Editing an antibody Fv against a topoisomerase zinc finger domain

The antibody covered a surface formed by short strands, a cysteine-bearing loop and the charged face of a neighbouring helix. This surface belonged to a DNA topoisomerase type IA zinc finger domain-containing protein from Bacilli. All structures and binding outcomes described here were predicted, not measured.

Target sequence: MIGTCPKCQHHIVDKGEFLGCDNYPECKFTLPKKWSGKTIPKKNIQELLEKGTTSEIKGFKSKKGKNFNAKLKIVENRVTFDFDK

Starting Fv: VH: EVQLQESGPSLVKPSQTLSLTCSVTGDYLTRQLRSWIRKFPGNKLEYMGYIDSDGKKKYHPSLKSRISITRDTSKNQHYLQLSSVTTEDTATYYCANASFVYWGEGTLVTVSA VL: DIVLTQSPATLSVTPGDSVSLSCRASQSVSKYLHWYQQKSHESPRLLIKYASQLSSGIPSRFSGSGSGTDFTLSINSVETEDFGMYFCQQTTSFPFTFGGGTKLEIK

Antibody residues are marked HC (heavy chain) or LC (light chain) and numbered sequentially along each chain; unmarked residues belong to the target. Each mutant was compared with the parent sequence, the best design at that point.

1. The mutant carrying HC F100I and LC Y32L was predicted to bind less strongly than the parent sequence. HC Phe100 had packed against Gln9, while LC Tyr32 had lain against Met1 and His11 and hydrogen-bonded to Asp22. Losing either ring may have mattered, but the mutant gave no reliable complex to inspect.

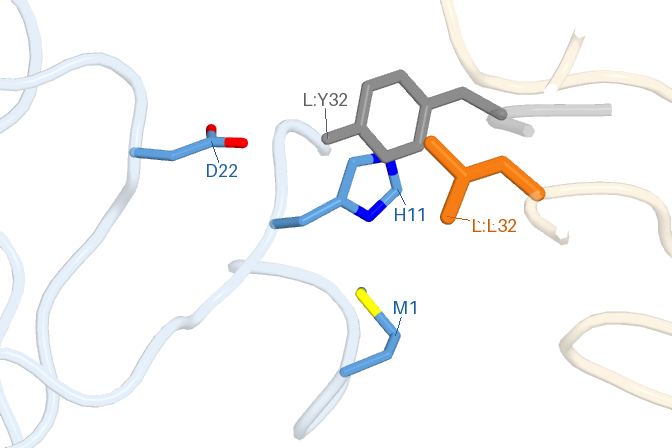
LC Y32L near Met1, His11 and Asp22, with the old side chain gray, the new one orange and target residues blue. Throughout, dashed lines are the polar contacts of just the one model drawn; only those that persist from model to model count as bonds in the text.

2. Relative to the parent sequence, LC F96L greatly strengthened the predicted association. In CDR-L3, phenylalanine had packed against Gln9, whereas leucine only grazed it. Reduced contact does not itself explain a gain, though the smaller side chain may have relieved crowding. The edit was carried forward.

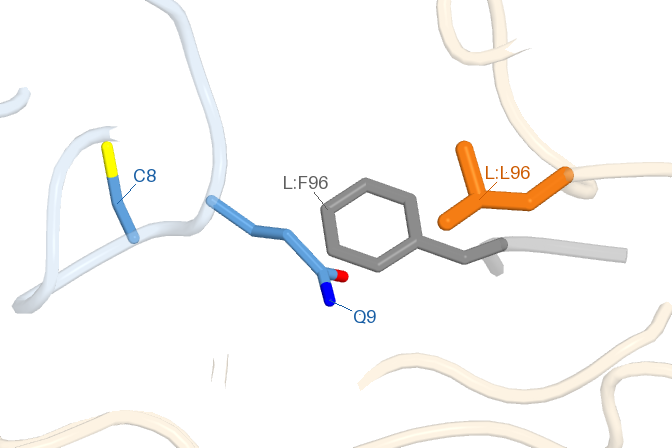
LC F96L beside Cys8 and Gln9.

3. Modelling of HC D52E and Y102S with LC Y50E and L96F indicated severely impaired binding. HC Glu52 formed a salt bridge with Lys7, but HC Ser102 lost the packing on Lys51. LC Glu50 kept contact with Met1 and His11 while giving up the tyrosine's hydrogen bonds to Gly3 and Thr4, and the bridge from LC Lys49 to Glu50 disappeared. Reversing the favorable edit at LC 96 probably added to the cost.

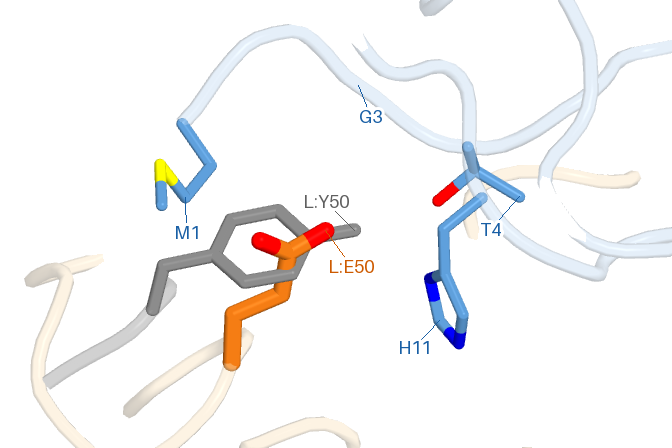
LC Y50E with Met1, Gly3, Thr4 and His11.

4. HC L33M with HC Y102G was predicted to weaken binding greatly, and no dependable pose emerged. HC Leu33 had packed against Cys8 and Gln9, its backbone bonded to that of Pro6, and HC Tyr102 had rested on Lys51. A more flexible methionine and a glycine might have loosened both sites.

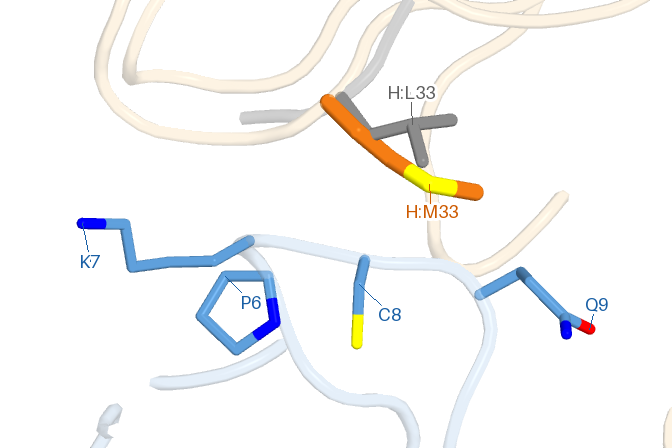
HC L33M near Pro6, Lys7, Cys8 and Gln9.

5. The mutant combining HC R31T, Q32L and S53P with LC Q53E bound less strongly in the prediction. HC Leu32 added packing on Lys51 and Gly52, and LC Glu53 hydrogen-bonded to Gln46. However, HC Thr31 lost the arginine's bonds to the Gly52 and Ile74 backbones, and HC Pro53, which has no amide hydrogen, lost the backbone bond to Lys7. HC Ala98 also let go of Pro6 and Gln9.

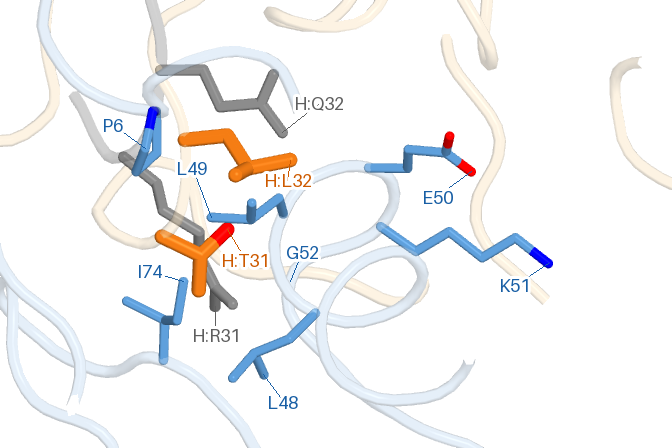
HC Q32L and R31T with Pro6, Lys51, Gly52 and Ile74.

6. LC Y50L alone greatly weakened the modelled association. The CDR-L2 tyrosine had packed against Met1, Gly3 and His11 and hydrogen-bonded to Gly3, Thr4 and His11. Leucine, with neither ring nor hydroxyl, retained only the Met1 packing, and nothing in this background appeared to compensate.

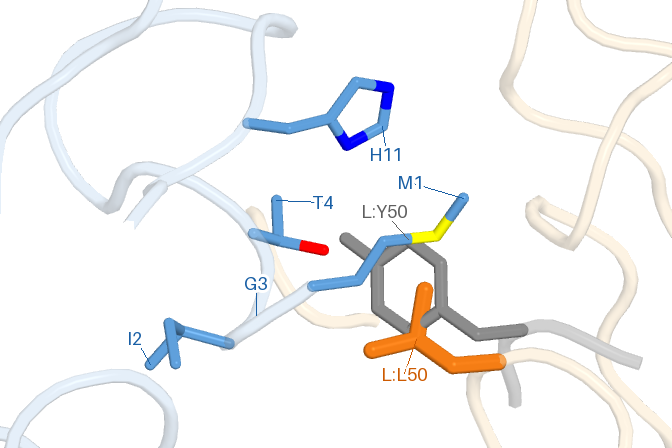
LC Y50L with Met1, Gly3, Thr4 and His11.

7. For HC R31D and S99A with LC Y50L and Q53E, the prediction was improved binding. LC Glu53 formed a salt bridge with Lys42 and a hydrogen bond to Gln46, where glutamine had made only glancing contact. HC Asp31 bonded to the Glu76 backbone instead of those of Gly52 and Ile74, and HC Tyr28 gained packing on Gly52, Thr53 and Lys73. HC Ala99 stayed against Glu50, while LC Leu50 merely brushed the target. Since LC Y50L had been costly alone, its companions apparently offset it, though none was isolated. All four edits were kept.

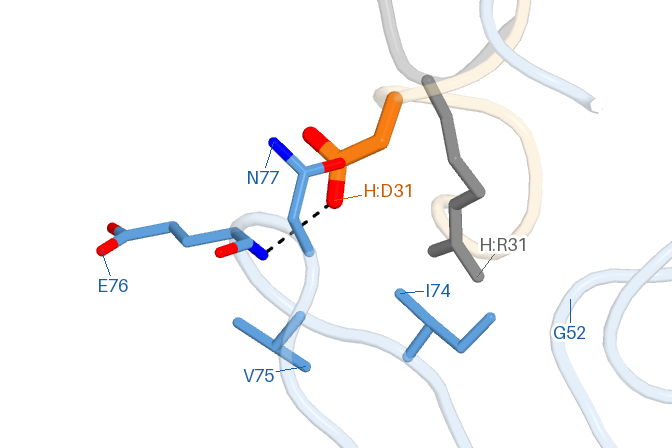
HC R31D near Gly52, Ile74 and Glu76.

8. HC Y50F and Y102W with LC K49H and L50F were predicted to weaken binding sharply. HC Phe50 still packed on Gln9, HC Trp102 added a bond to the Lys51 backbone, and LC Phe50 covered Met1, Gly3 and His11. Yet LC His49 replaced the salt bridge to Glu50 with a hydrogen bond and lost Gln46, and the pose shifted. Weaker charge pairing at the helix may have outweighed the added packing.

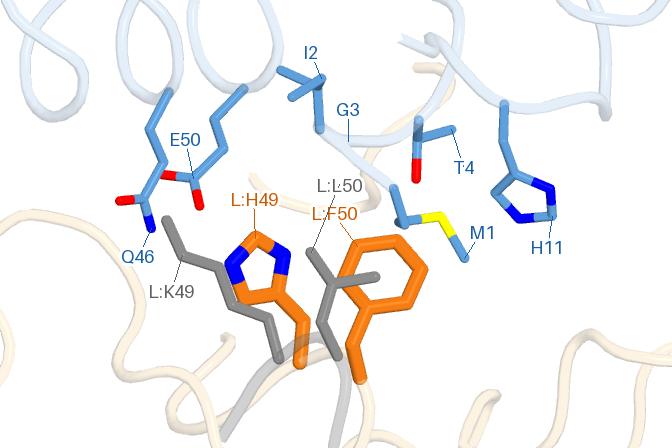
LC L50F and K49H with Met1, His11, Gln46 and Glu50.

9. The HC L33T mutant was computed to bind less strongly than the parent sequence. Threonine bonded to the Lys7 backbone and packed on Gln9, but lost leucine's packing on Pro6 and Cys8 and its backbone bond to Pro6. This loop seemed to prefer the longer, nonpolar side chain.

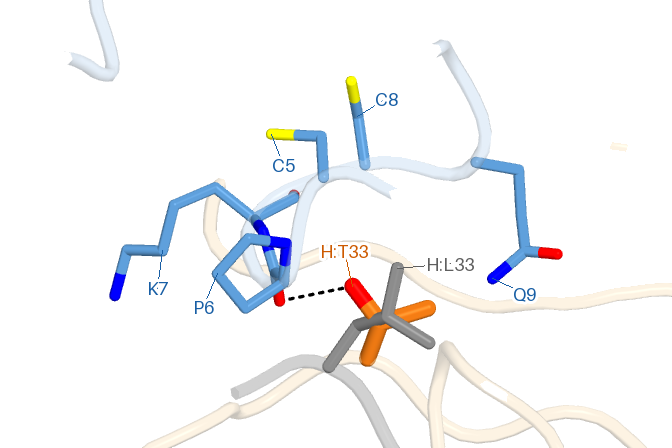
HC L33T beside Pro6, Lys7, Cys8 and Gln9.

10. HC D54E with LC K31V, Y32R and S56K greatly weakened the predicted association. HC Glu54 lost the aspartate's salt bridge to Lys7, despite having the same charge. LC Arg32 bridged to Asp22 and bonded to His11, but both it and LC Val31 gave up packing on Met1. LC Lys56 made only faint contacts. The new charge pair apparently could not repay these losses.

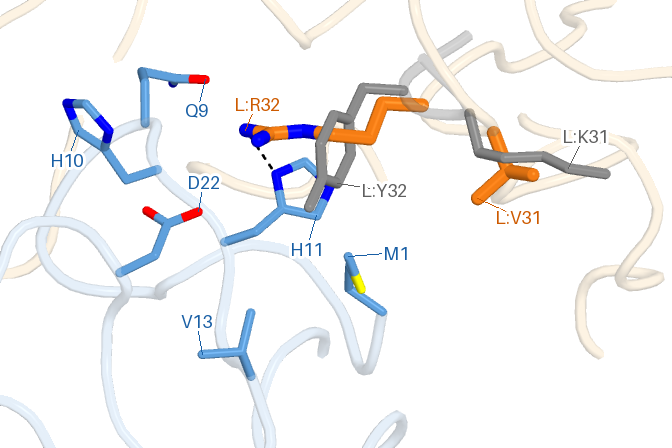
LC Y32R and K31V with Met1, His11 and Asp22.

11. Modelling of HC D31S with LC K31R indicated impaired binding. LC Arg31 packed on Met1 as lysine had. HC Ser31 lost the bond to the Glu76 backbone, and HC Tyr28 moved from Gly52 and Thr53 toward Val75. The contacts pointed to the heavy-chain edit, without proving it responsible.

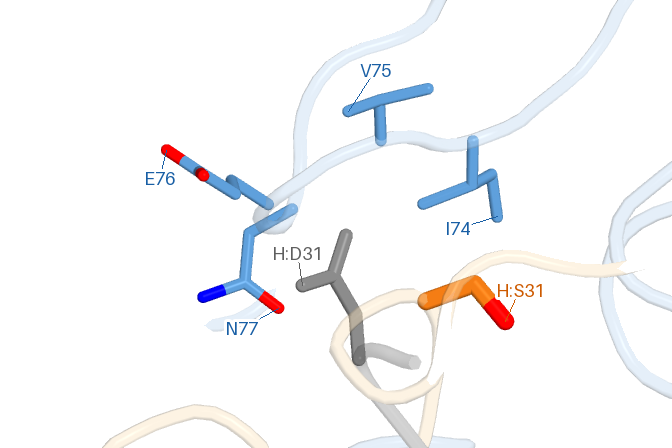
HC D31S near Ile74, Val75 and Glu76.

12. HC Y50D and D54V with LC L50I and F94I were predicted to weaken binding greatly, leaving no trustworthy pose. The LC positions had made little or no contact, whereas HC Tyr50 had packed on Gln9 and HC Asp54 had paired with Lys7. Valine could not preserve that salt bridge, which was one possible cause.

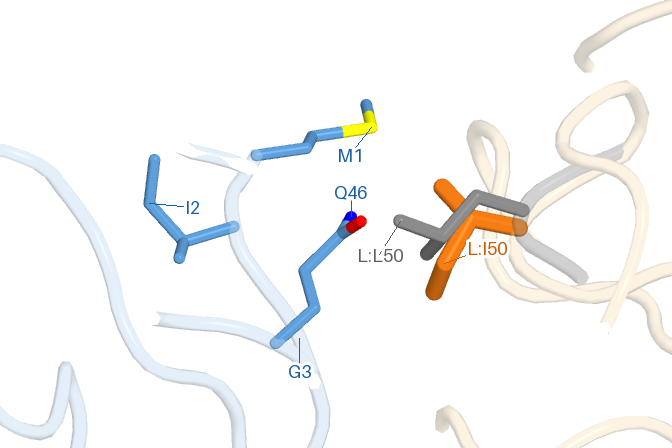
LC L50I, with the mutant superimposed on the parent's pose, near Met1, Ile2, Gly3 and Gln46.

13. The mutant with HC V101I and LC S56R bound far less strongly in the prediction. HC Ile101 kept valine's packing on Glu50 but lost Lys51. LC Arg56, replacing a serine that had hardly reached the target, bridged to Glu47 but came close to the like-charged Lys51. Both edits may thus have disturbed the fit around that lysine.

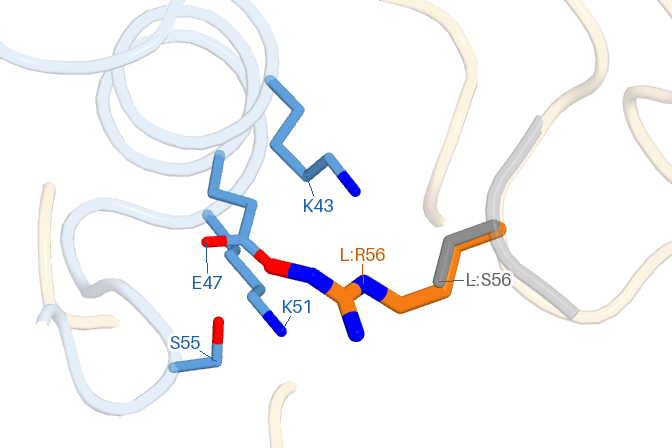
LC S56R near Lys43, Glu47 and Lys51.

14. HC Y50R with LC F94H strengthened the modelled association. In CDR-H2, arginine exchanged the tyrosine's packing on Gln9 for a hydrogen bond to the Cys8 backbone. HC Ser53 gained packing and a backbone bond with Lys7, although HC Tyr28 lost packing elsewhere. LC 94 made no steady contact before or after, so the arginine, a long donor suited to backbone carbonyls, was the likelier but unproven contributor. Both edits were kept.

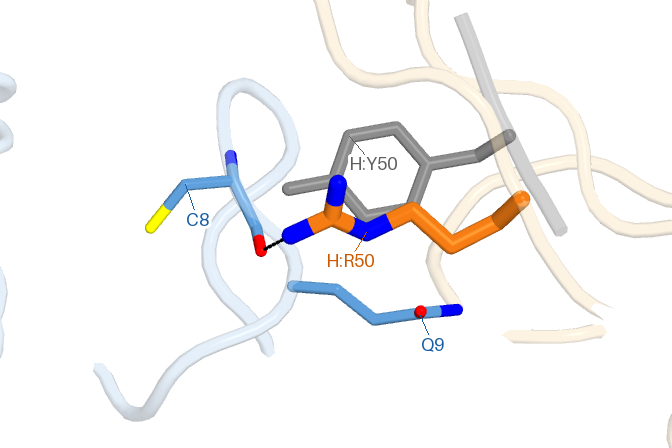
HC Y50R beside Cys8 and Gln9.

15. For HC D27R, S35Y and Y102E with LC K31L, the prediction was severely impaired binding, with no reliable complex. HC Asp27 had made no steady contact, but HC Ser35 had bonded to Gln9, HC Tyr102 had packed on Lys51, and LC Lys31 on Met1. A bulky tyrosine at HC 35 may have crowded Gln9, though the edits could not be separated.

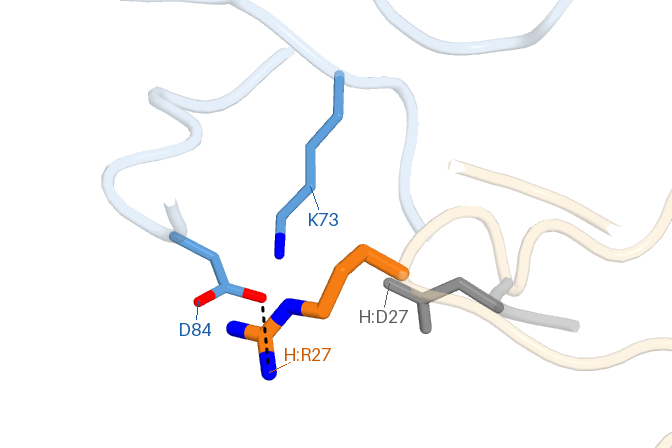
HC D27R near Lys73 and Asp84.

16. LC L54S was predicted to leave binding about the same. Neither leucine nor serine made steady contact from this CDR-L2 position, and the parent sequence was retained.

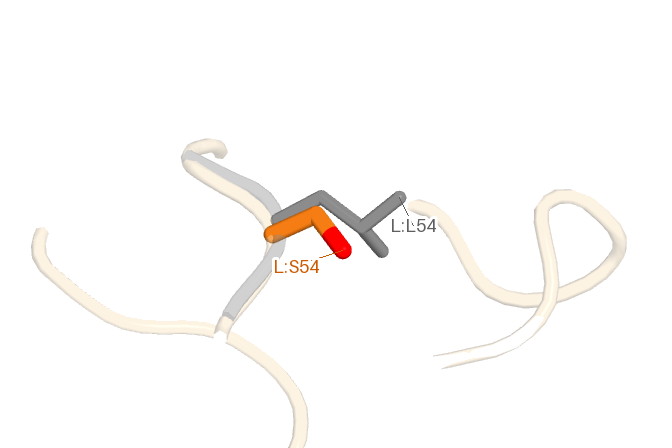
LC L54S, with no target residue close enough to be drawn.

The best design was mutant 14, which carried HC R31D, Y50R and S99A and LC Y50L, Q53E, F94H and F96L. Its interface was modelled with confidence, and it was predicted to bind far more strongly than the starting Fv.

Final Fv: VH: EVQLQESGPSLVKPSQTLSLTCSVTGDYLTDQLRSWIRKFPGNKLEYMGRIDSDGKKKYHPSLKSRISITRDTSKNQHYLQLSSVTTEDTATYYCANAAFVYWGEGTLVTVSA VL: DIVLTQSPATLSVTPGDSVSLSCRASQSVSKYLHWYQQKSHESPRLLIKLASELSSGIPSRFSGSGSGTDFTLSINSVETEDFGMYFCQQTTSHPLTFGGGTKLEIK

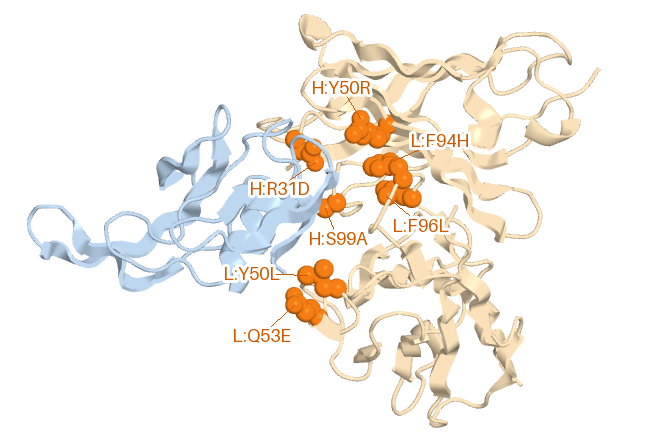
The final complex, with the target pale blue, the antibody pale orange and side chains that differ from the start shown as orange spheres.

Along the loop from Pro6 to Gln9, the predictions favored nonpolar packing from HC Leu33 and Ala98, hydrogen bonds from the small HC Ser35 and Ser53, and a long donor at HC 50. Leucine was clearly preferred to phenylalanine at LC 96. At the helix, the favored designs paired complementary charges, LC Lys49 with Glu50 and LC Glu53 with Lys42, while HC Ala99, Val101 and Tyr102 packed on Glu50 and Lys51. Met1 was covered by LC Lys31 and Tyr32, the latter also lying against His11.

The predictions argued against threonine at HC 33 and against replacing LC Tyr50 with leucine in isolation. Less certainly, because these edits came in groups, they disfavored replacing HC Asp54, HC Tyr102 or LC Tyr32, or placing a positive charge near Lys51. A new salt bridge was no guarantee of better predicted binding when established contacts were lost alongside it.